A minibinder against a DUF4920 domain-containing protein

A tryptophan, set in a helix rich in glutamates, is the most distinctive residue of this site on a DUF4920 domain-containing protein from Marinifilaceae. Nearby strands add arginines and hydrophobic side chains. All structures here are models, and the effects on binding are estimates that no experiment has tested.

Target sequence: MKYLSLLVLGLAFMSCNSTQSESKKQNTQQQVISQVKTAVLSIDQLMTVAADKVGQEVCFKGLVNHVCAHSGKRCILKNTEGNLSIRVEATGDLEGFNKEIAGNDLVVTGILREKRLATSEIDEWEMQVKEKHKTEEGGKHCSSEMANIKEMRDWMKANNKDYYAIYYVDGTDYEVVD

Starting binder, 69 residues: MSKKGLKSKDGITLDEYKDSLSLIFGVDKFSEEISDYQTSIIREFVKVRGFDLTEKEFYEVFMEDEEED

Predicted structure:
Amino acid sequence: MKYLSLLVLGLAFMSCNSTQSESKKQNTQQQVISQVKTAVLSIDQLMTVAADKVGQEVCFKGLVNHVCAHSGKRCILKNTEGNLSIRVEATGDLEGFNKEIAGNDLVVTGILREKRLATSEIDEWEMQVKEKHKTEEGGKHCSSEMANIKEMRDWMKANNKDYYAIYYVDGTDYEVVD
Amino acid sequence: MSKKGLKSKDGITLDEYKDSLSLIFGVDKFSEEISDYQTSIIREFVKVRGFDLTEKEFYEVFMEDEEED
Repeated sequence: MKYLSLLVLGLAFMSCNSTQSESKKQNTQQQVISQVKTAVLSIDQLMTVAADKVGQEVCFKGLVNHVCAHSGKRCILKNTEGNLSIRVEATGDLEGFNKEIAGNDLVVTGILREKRLATSEIDEWEMQVKEKHKTEEGGKHCSSEMANIKEMRDWMKANNKDYYAIYYVDGTDYEVVD
Repeated sequence: MSKKGLKSKDGITLDEYKDSLSLIFGVDKFSEEISDYQTSIIREFVKVRGFDLTEKEFYEVFMEDEEED
């Protein structure tokens, strides 16, 4: 009822994978199974590894939420569930995004970047939320913003950082996926 | 006549700060994605950062112009 049988191996071999068969293990599948990086990450997977990949090239897939109306130099991709998104900037040889791609899946290649939100900035944000809470009936907005601030602080504690990291990608190429 | 080129004492322009705020609030287009509540918070951030804008000037900078040819 739960778990069905085995998953189909969806591992994509990297195009540069010219490796030969190496150690013969108990199972021939083991050659590329586990720790071999997929060529294309989901947004969920990207967020899981993002802290270790800042400044490195990443390749990932997402659904185009929209292309920015200004210049077309930015788009927002989201995961399948729609609860995670990531900004992609057009950089390098990539001049921009075609507005017609909204609603399509893209595979994006680019450099993972971070914007660091310092503790002092989060403290200022919290102070403003608390001040507005005093003058507005304790509405949903205050609770929602305080939850966001708590999530940022929890992330900083879990990662032993004195900043919160907001990830984005300097995109250098993309491909529309049918 | 745009205030986007104003610089804070830190050397950041208002346009650069707006871009930082767009990342922080997870938005691309402030006019469509930010609530009135969040807009008031952003106005305070802009003020605290040292940009002294009227409501009209804030609107002109943050509520983005139409795309041009």

At the start, binder helix 1 lies across the target's strands and reaches the tryptophan, W125. The following loop meets target C68 and R74, and binder helix 2 runs along the helix bearing W125.

Variant 1. S22R with L23E is predicted to bind far more weakly than the starting design, which is retained. Binder S22 hydrogen-bonds to target R87, and L23 nestles among target R87, K115, I166 and Y168. The variant cannot be placed reliably. A carboxylate probably suits this partly nonpolar pocket poorly, though either mutation could be responsible.

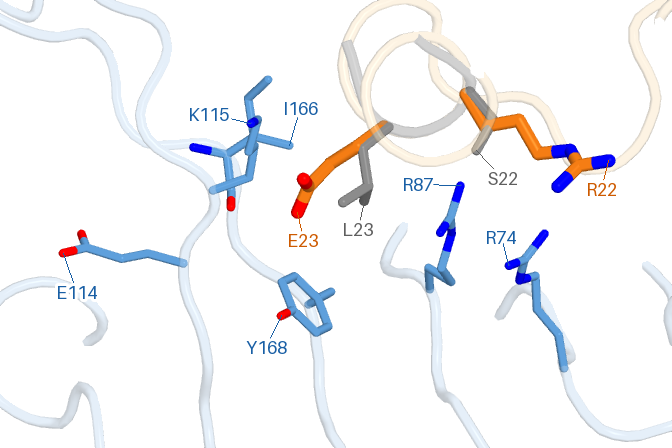
L23E and S22R, laid onto the earlier pose near target R87, K115, I166 and Y168, with old side chains gray, new ones orange and target residues blue. Throughout, dashed lines are the polar contacts of just the one model drawn; the discussion ignores those that don't recur across predictions.

Variant 2. S20V with I24A is predicted to strengthen binding greatly, and both are carried forward. Valine rests against target K115, which serine only grazed. Alanine keeps target L117 but gives up isoleucine's contacts with W125 and I166. The binder shifts, its Y17 gaining a hydrogen bond to target E121 and its D19 losing a salt bridge to target R74. Less bulk at position 24 may let helix 1 settle better, but valine may also contribute.

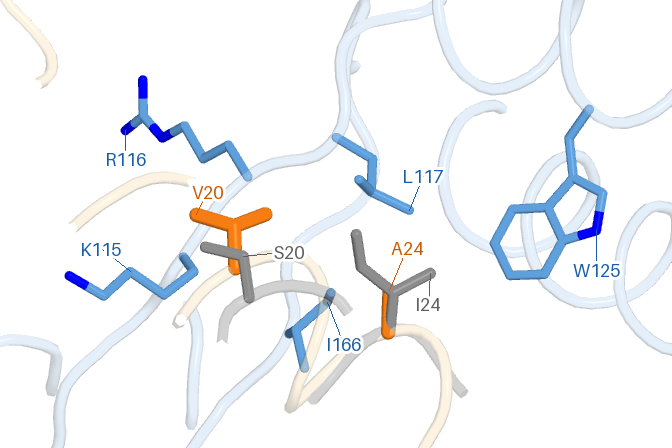
I24A and S20V beside target K115, L117, W125 and I166.

Variant 3. A24K with E32S is less likely to bind, by the model, and is dropped. Lysine reaches beyond target L117 to W125 and M152, but hydrogen bonds from binder Y17 to target E121 and from the S22 backbone to target R87 disappear. Loop position 32 makes no lasting contact either way, so renewed bulk at 24 is the likelier cause.

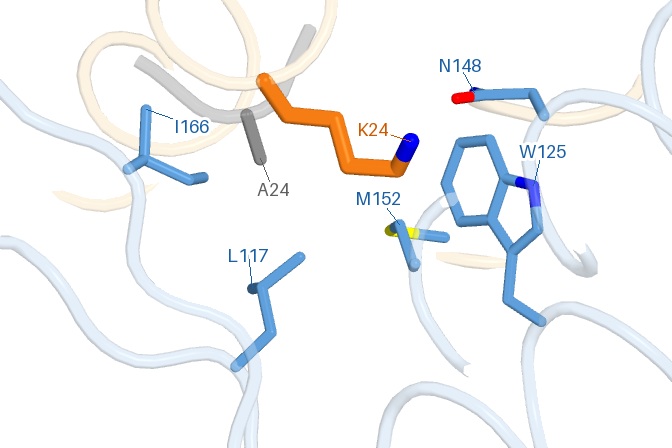
A24K among target L117, W125 and M152.

Variant 4. L23V with V48A is predicted to be very harmful, and no dependable pose emerges. Both mutations shorten contacting side chains: L23 in the pocket by target I166 and Y168, and V48 on helix 2 against target E124. Valine may be too short to fill that pocket, although its effect is not isolated.

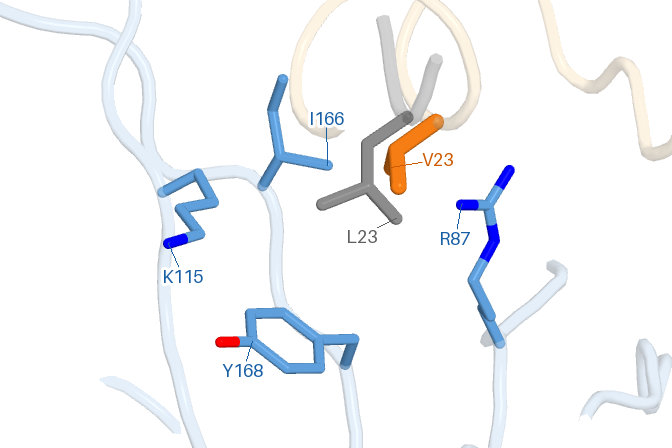
L23V, laid onto the earlier pose, with target R87, K115, I166 and Y168.

Variant 5. A24T with I41F is predicted to weaken binding. Threonine touches target W125 as well as L117. On helix 2, phenylalanine keeps isoleucine's contacts with target W125 and K132 and adds Q128 and V129. The extra contact brings no benefit, perhaps because one or both side chains crowd the target.

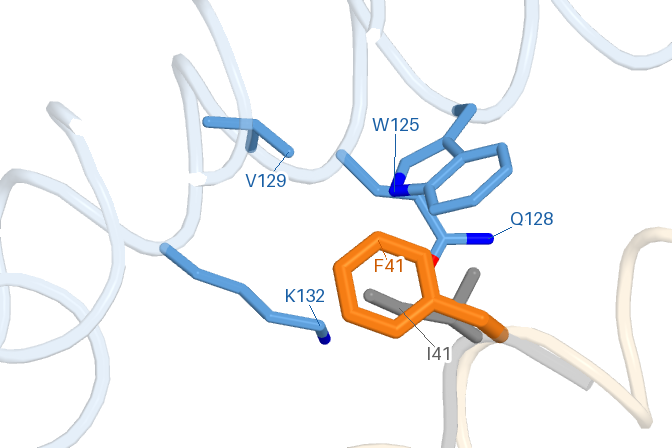
I41F against target W125, Q128, V129 and K132.

Variant 6. G26N with F45L is predicted to bind more tightly and becomes the best design so far. Leucine meets target E121, E124 and W125 just as phenylalanine does, and binder V48 now reaches target E121. Loop position 26 has no persistent contact before or after. The smaller leucine may seat helix 2 more snugly, or asparagine may favor a useful loop shape.

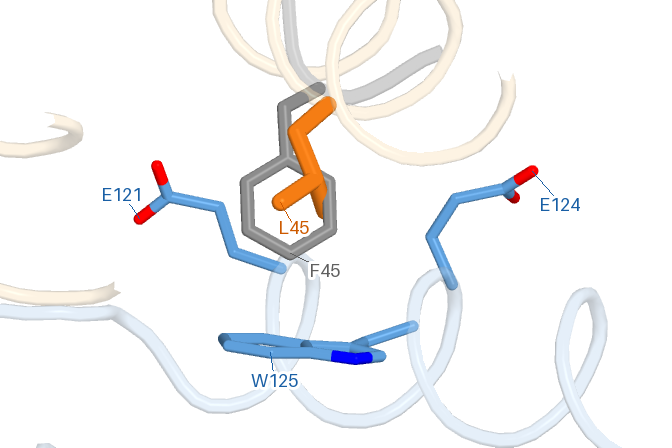
F45L beside target E121, E124 and W125.

Variant 7. V27E with R49H is predicted to weaken binding sharply. Binder position 27 loses its light touch on target R87, and histidine replaces arginine's salt bridge to target E121 with a hydrogen bond and packing. The pose moves, parting binder V20 from target K115 and binder I41 from target W125. The lost charge pair may matter, as may the new charge in the loop.

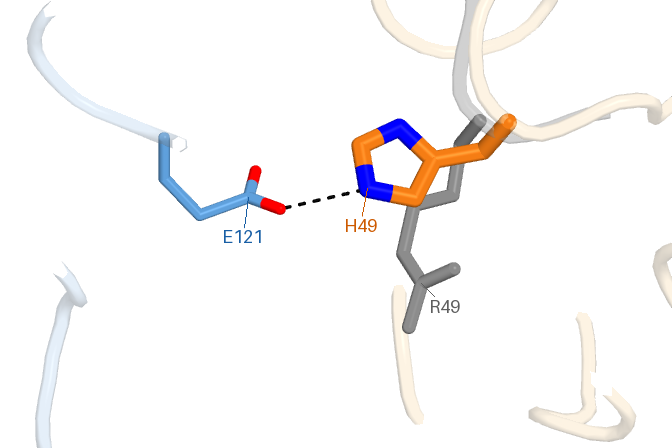
R49H near target E121, with the old binder laid onto the new pose.

Variant 8. I41F with L45R is much less likely to bind, by the model. Phenylalanine again spreads onto target Q128 and V129, while arginine keeps target W125 but leaves E121 and E124. The binder shifts, and its V48 loses target S120. Added bulk and charge plausibly lift this end of helix 2.

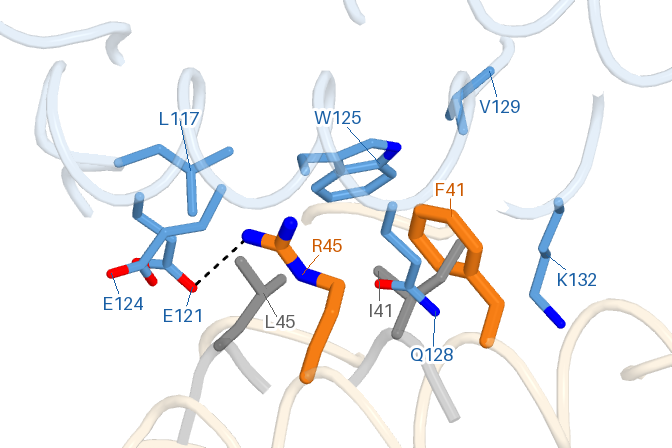
I41F and L45R along target E121, E124, W125, Q128 and K132.

Variant 9. V27E with L45H is predicted to be very harmful. The model finds no trustworthy placement, so the new contacts are unknown. Polar histidine may be a poor substitute for leucine against target W125, but V27E, shared with variant 7, could also explain the loss.

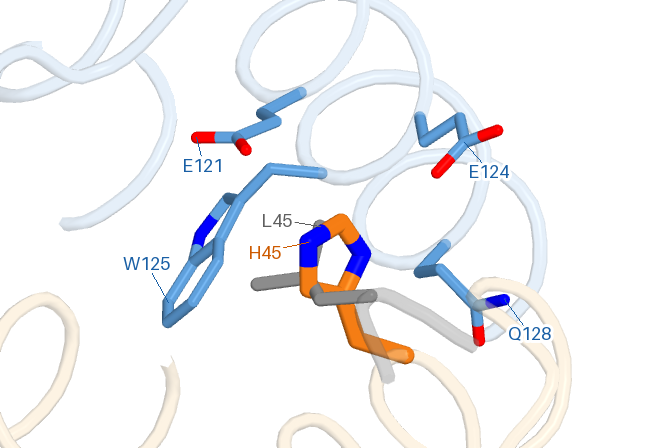
L45H with target E121, E124, W125 and Q128.

Variant 10. E44K with E67L is predicted to be helpful, and both join the best design so far. Binder E44 holds a negative charge close to target E124. Lysine keeps the packing against target E124 and Q128 without that repulsion. This seems the likelier source of the gain, since binder position 67, on helix 3, has no steady contact in either form.

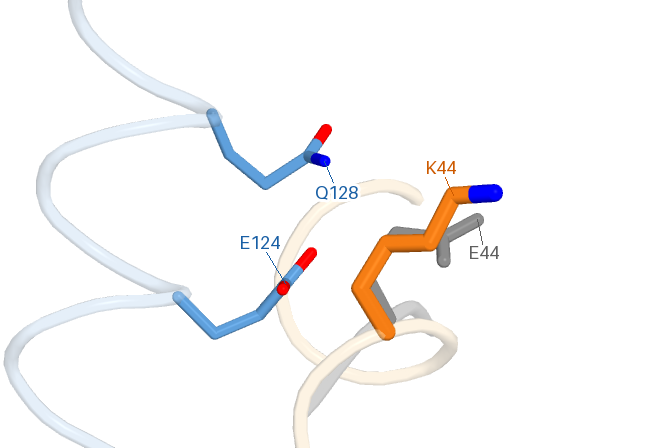
E44K beside target E124 and Q128.

Variant 11. F25L with D28E is predicted to bind more weakly. Leucine still meets target W125, as phenylalanine does. In the loop, glutamate touches target C68 and R74 but lacks aspartate's salt bridge to R74 and contact with H70. The charge is unchanged, so the longer side chain may misplace it.

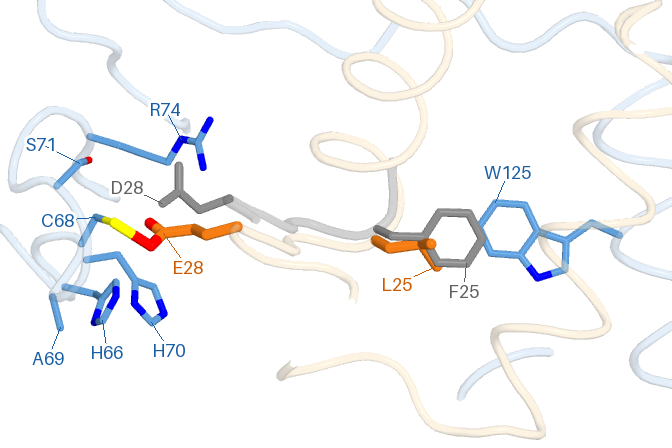
D28E and F25L with target C68, H70, R74 and W125.

Variant 12. N26G with V27Q is predicted to weaken binding greatly. Glycine loses asparagine's faint contact with target I76 and R87, while Q27 gains a backbone hydrogen bond to target R87. Further along, binder D28 loses its salt bridge to target R74, and binder E32 its hydrogen bond to target H70, which suggests a disturbed loop.

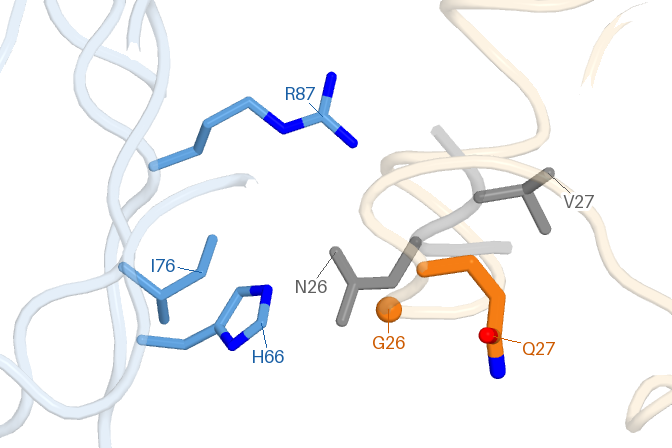
V27Q and N26G near target H66, I76 and R87.

Variant 13. D28K with L45R is far less likely to bind, by the model, and yields no reliable pose. Lysine puts a positive charge where aspartate paired with target R74, and arginine replaces leucine's nonpolar surface beside target W125. Either could be costly.

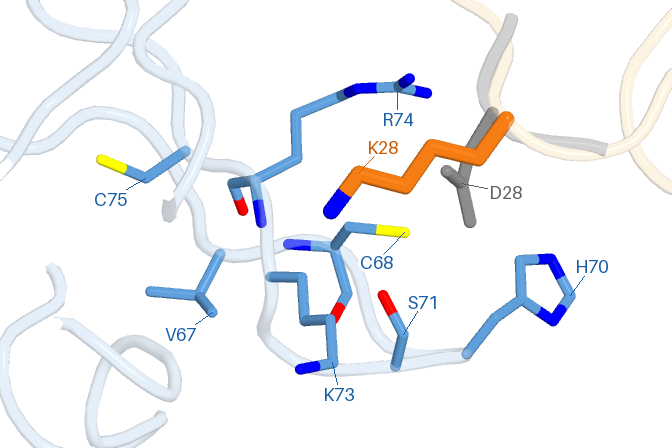
D28K, laid onto the earlier pose, near target C68, H70 and R74.

Variant 14. V27Q with D28Q is predicted to bind much more weakly. Q27 only brushes target R87, and neutral Q28 loses aspartate's hold on target C68, H70 and R74. A new hydrogen bond from binder K29 to target H70 and a salt bridge from binder D19 to target R87 apparently do not compensate.

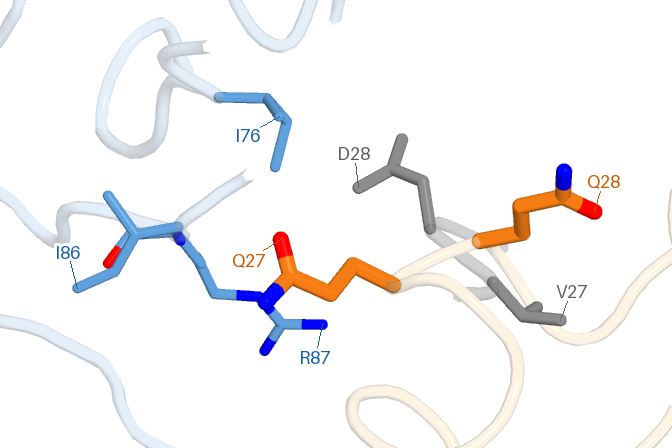
D28Q and V27Q near target I76, I86 and R87, with the old binder laid onto the new pose.

Variant 15. S40A with I41Y is predicted to be harmful. Alanine removes serine's hydrogen bond to target K132. Tyrosine also leaves K132, while reaching target Q128 and V129 and hydrogen-bonding to E145. Binder Y37 loses target G138 and H141, possibly displaced by the new ring one helical turn away.

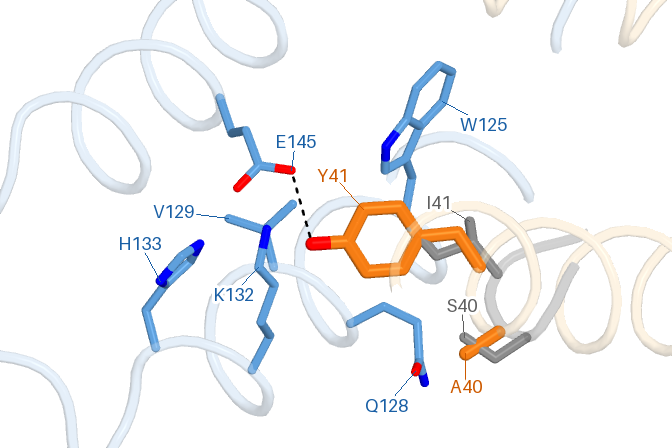
I41Y and S40A among target W125, Q128, V129, K132 and E145.

Variant 16. I41L with K44R is predicted to weaken binding severely. Leucine keeps target W125 but trades K132 for Q128, and arginine adds a salt bridge to target E124. These contacts do not explain so large a loss, though isoleucine's particular shape may matter.

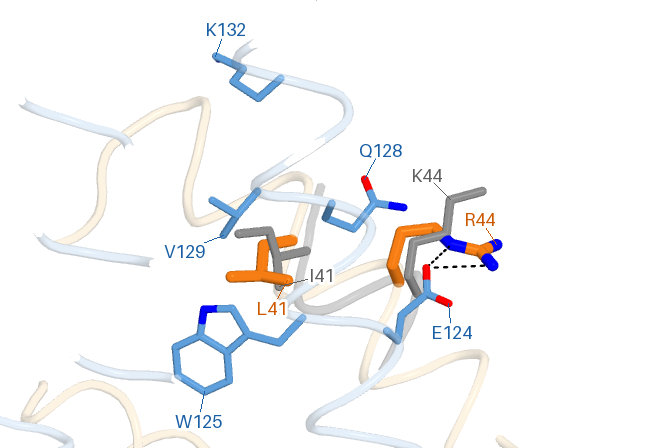
I41L and K44R beside target E124, W125, Q128 and K132.

Variant 17. D19A with V27S is predicted to bind far more weakly. Binder position 19 merely skims the target before and after. Serine loses valine's slight contact with target R74 and R87, and binder E32 again loses its hydrogen bond to target H70. Every polar replacement tried at 27 accompanies a large predicted loss, so valine may support the loop's shape.

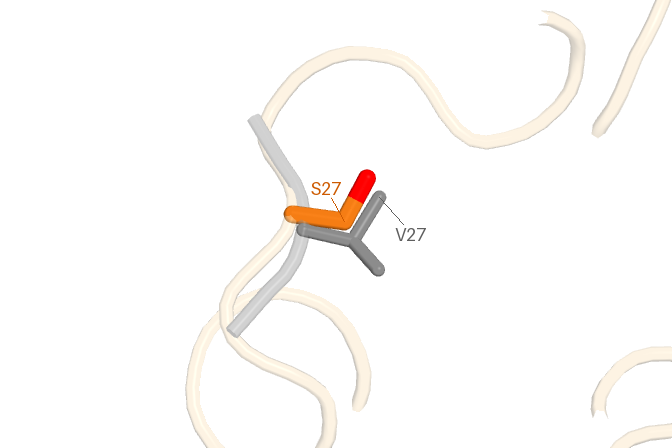
V27S, with the old binder laid onto the new pose and no target residue close enough to draw.

The best design overall is variant 10, carrying S20V, I24A, G26N, E44K, F45L and E67L. It is predicted to bind far more tightly than the start, and its interface is modeled with confidence.

Final binder: MSKKGLKSKDGITLDEYKDVLSLAFNVDKFSEEISDYQTSIIRKLVKVRGFDLTEKEFYEVFMEDELED

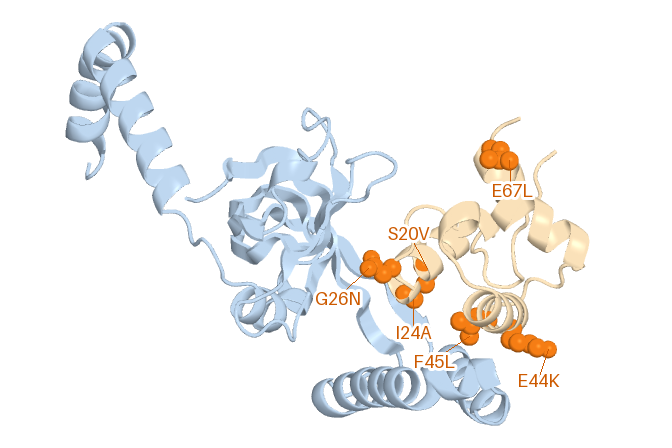
The final complex, with the target pale blue, the binder pale orange and side chains that differ from the start as orange spheres.

Because all mutations come in pairs, preferences at single positions remain inferences. On binder helix 1, the predictions favor leucine at 23 among target R87, K115, I166 and Y168, serine at 22 bonding to R87, valine at 20 against K115, and a small alanine at 24 by L117. Binder Y17 bonds to target E121, and binder F25 meets target W125. In the loop, they favor aspartate at 28, paired with target R74, and valine at 27, while binder K29, E32 and E33 engage target H70.

On helix 2, they favor isoleucine at 41 and leucine at 45 against target W125, and lysine rather than glutamate at 44 beside target E124. Binder Y37 and S40 meet target K132, and binder V48 lies against target S120, E121 and E124. The predictions argue against larger residues at 24, aromatics or leucine at 41, polar or charged residues at 27 and 45, a shorter or acidic residue at 23, and lengthening, neutralizing or reversing the charge of aspartate 28.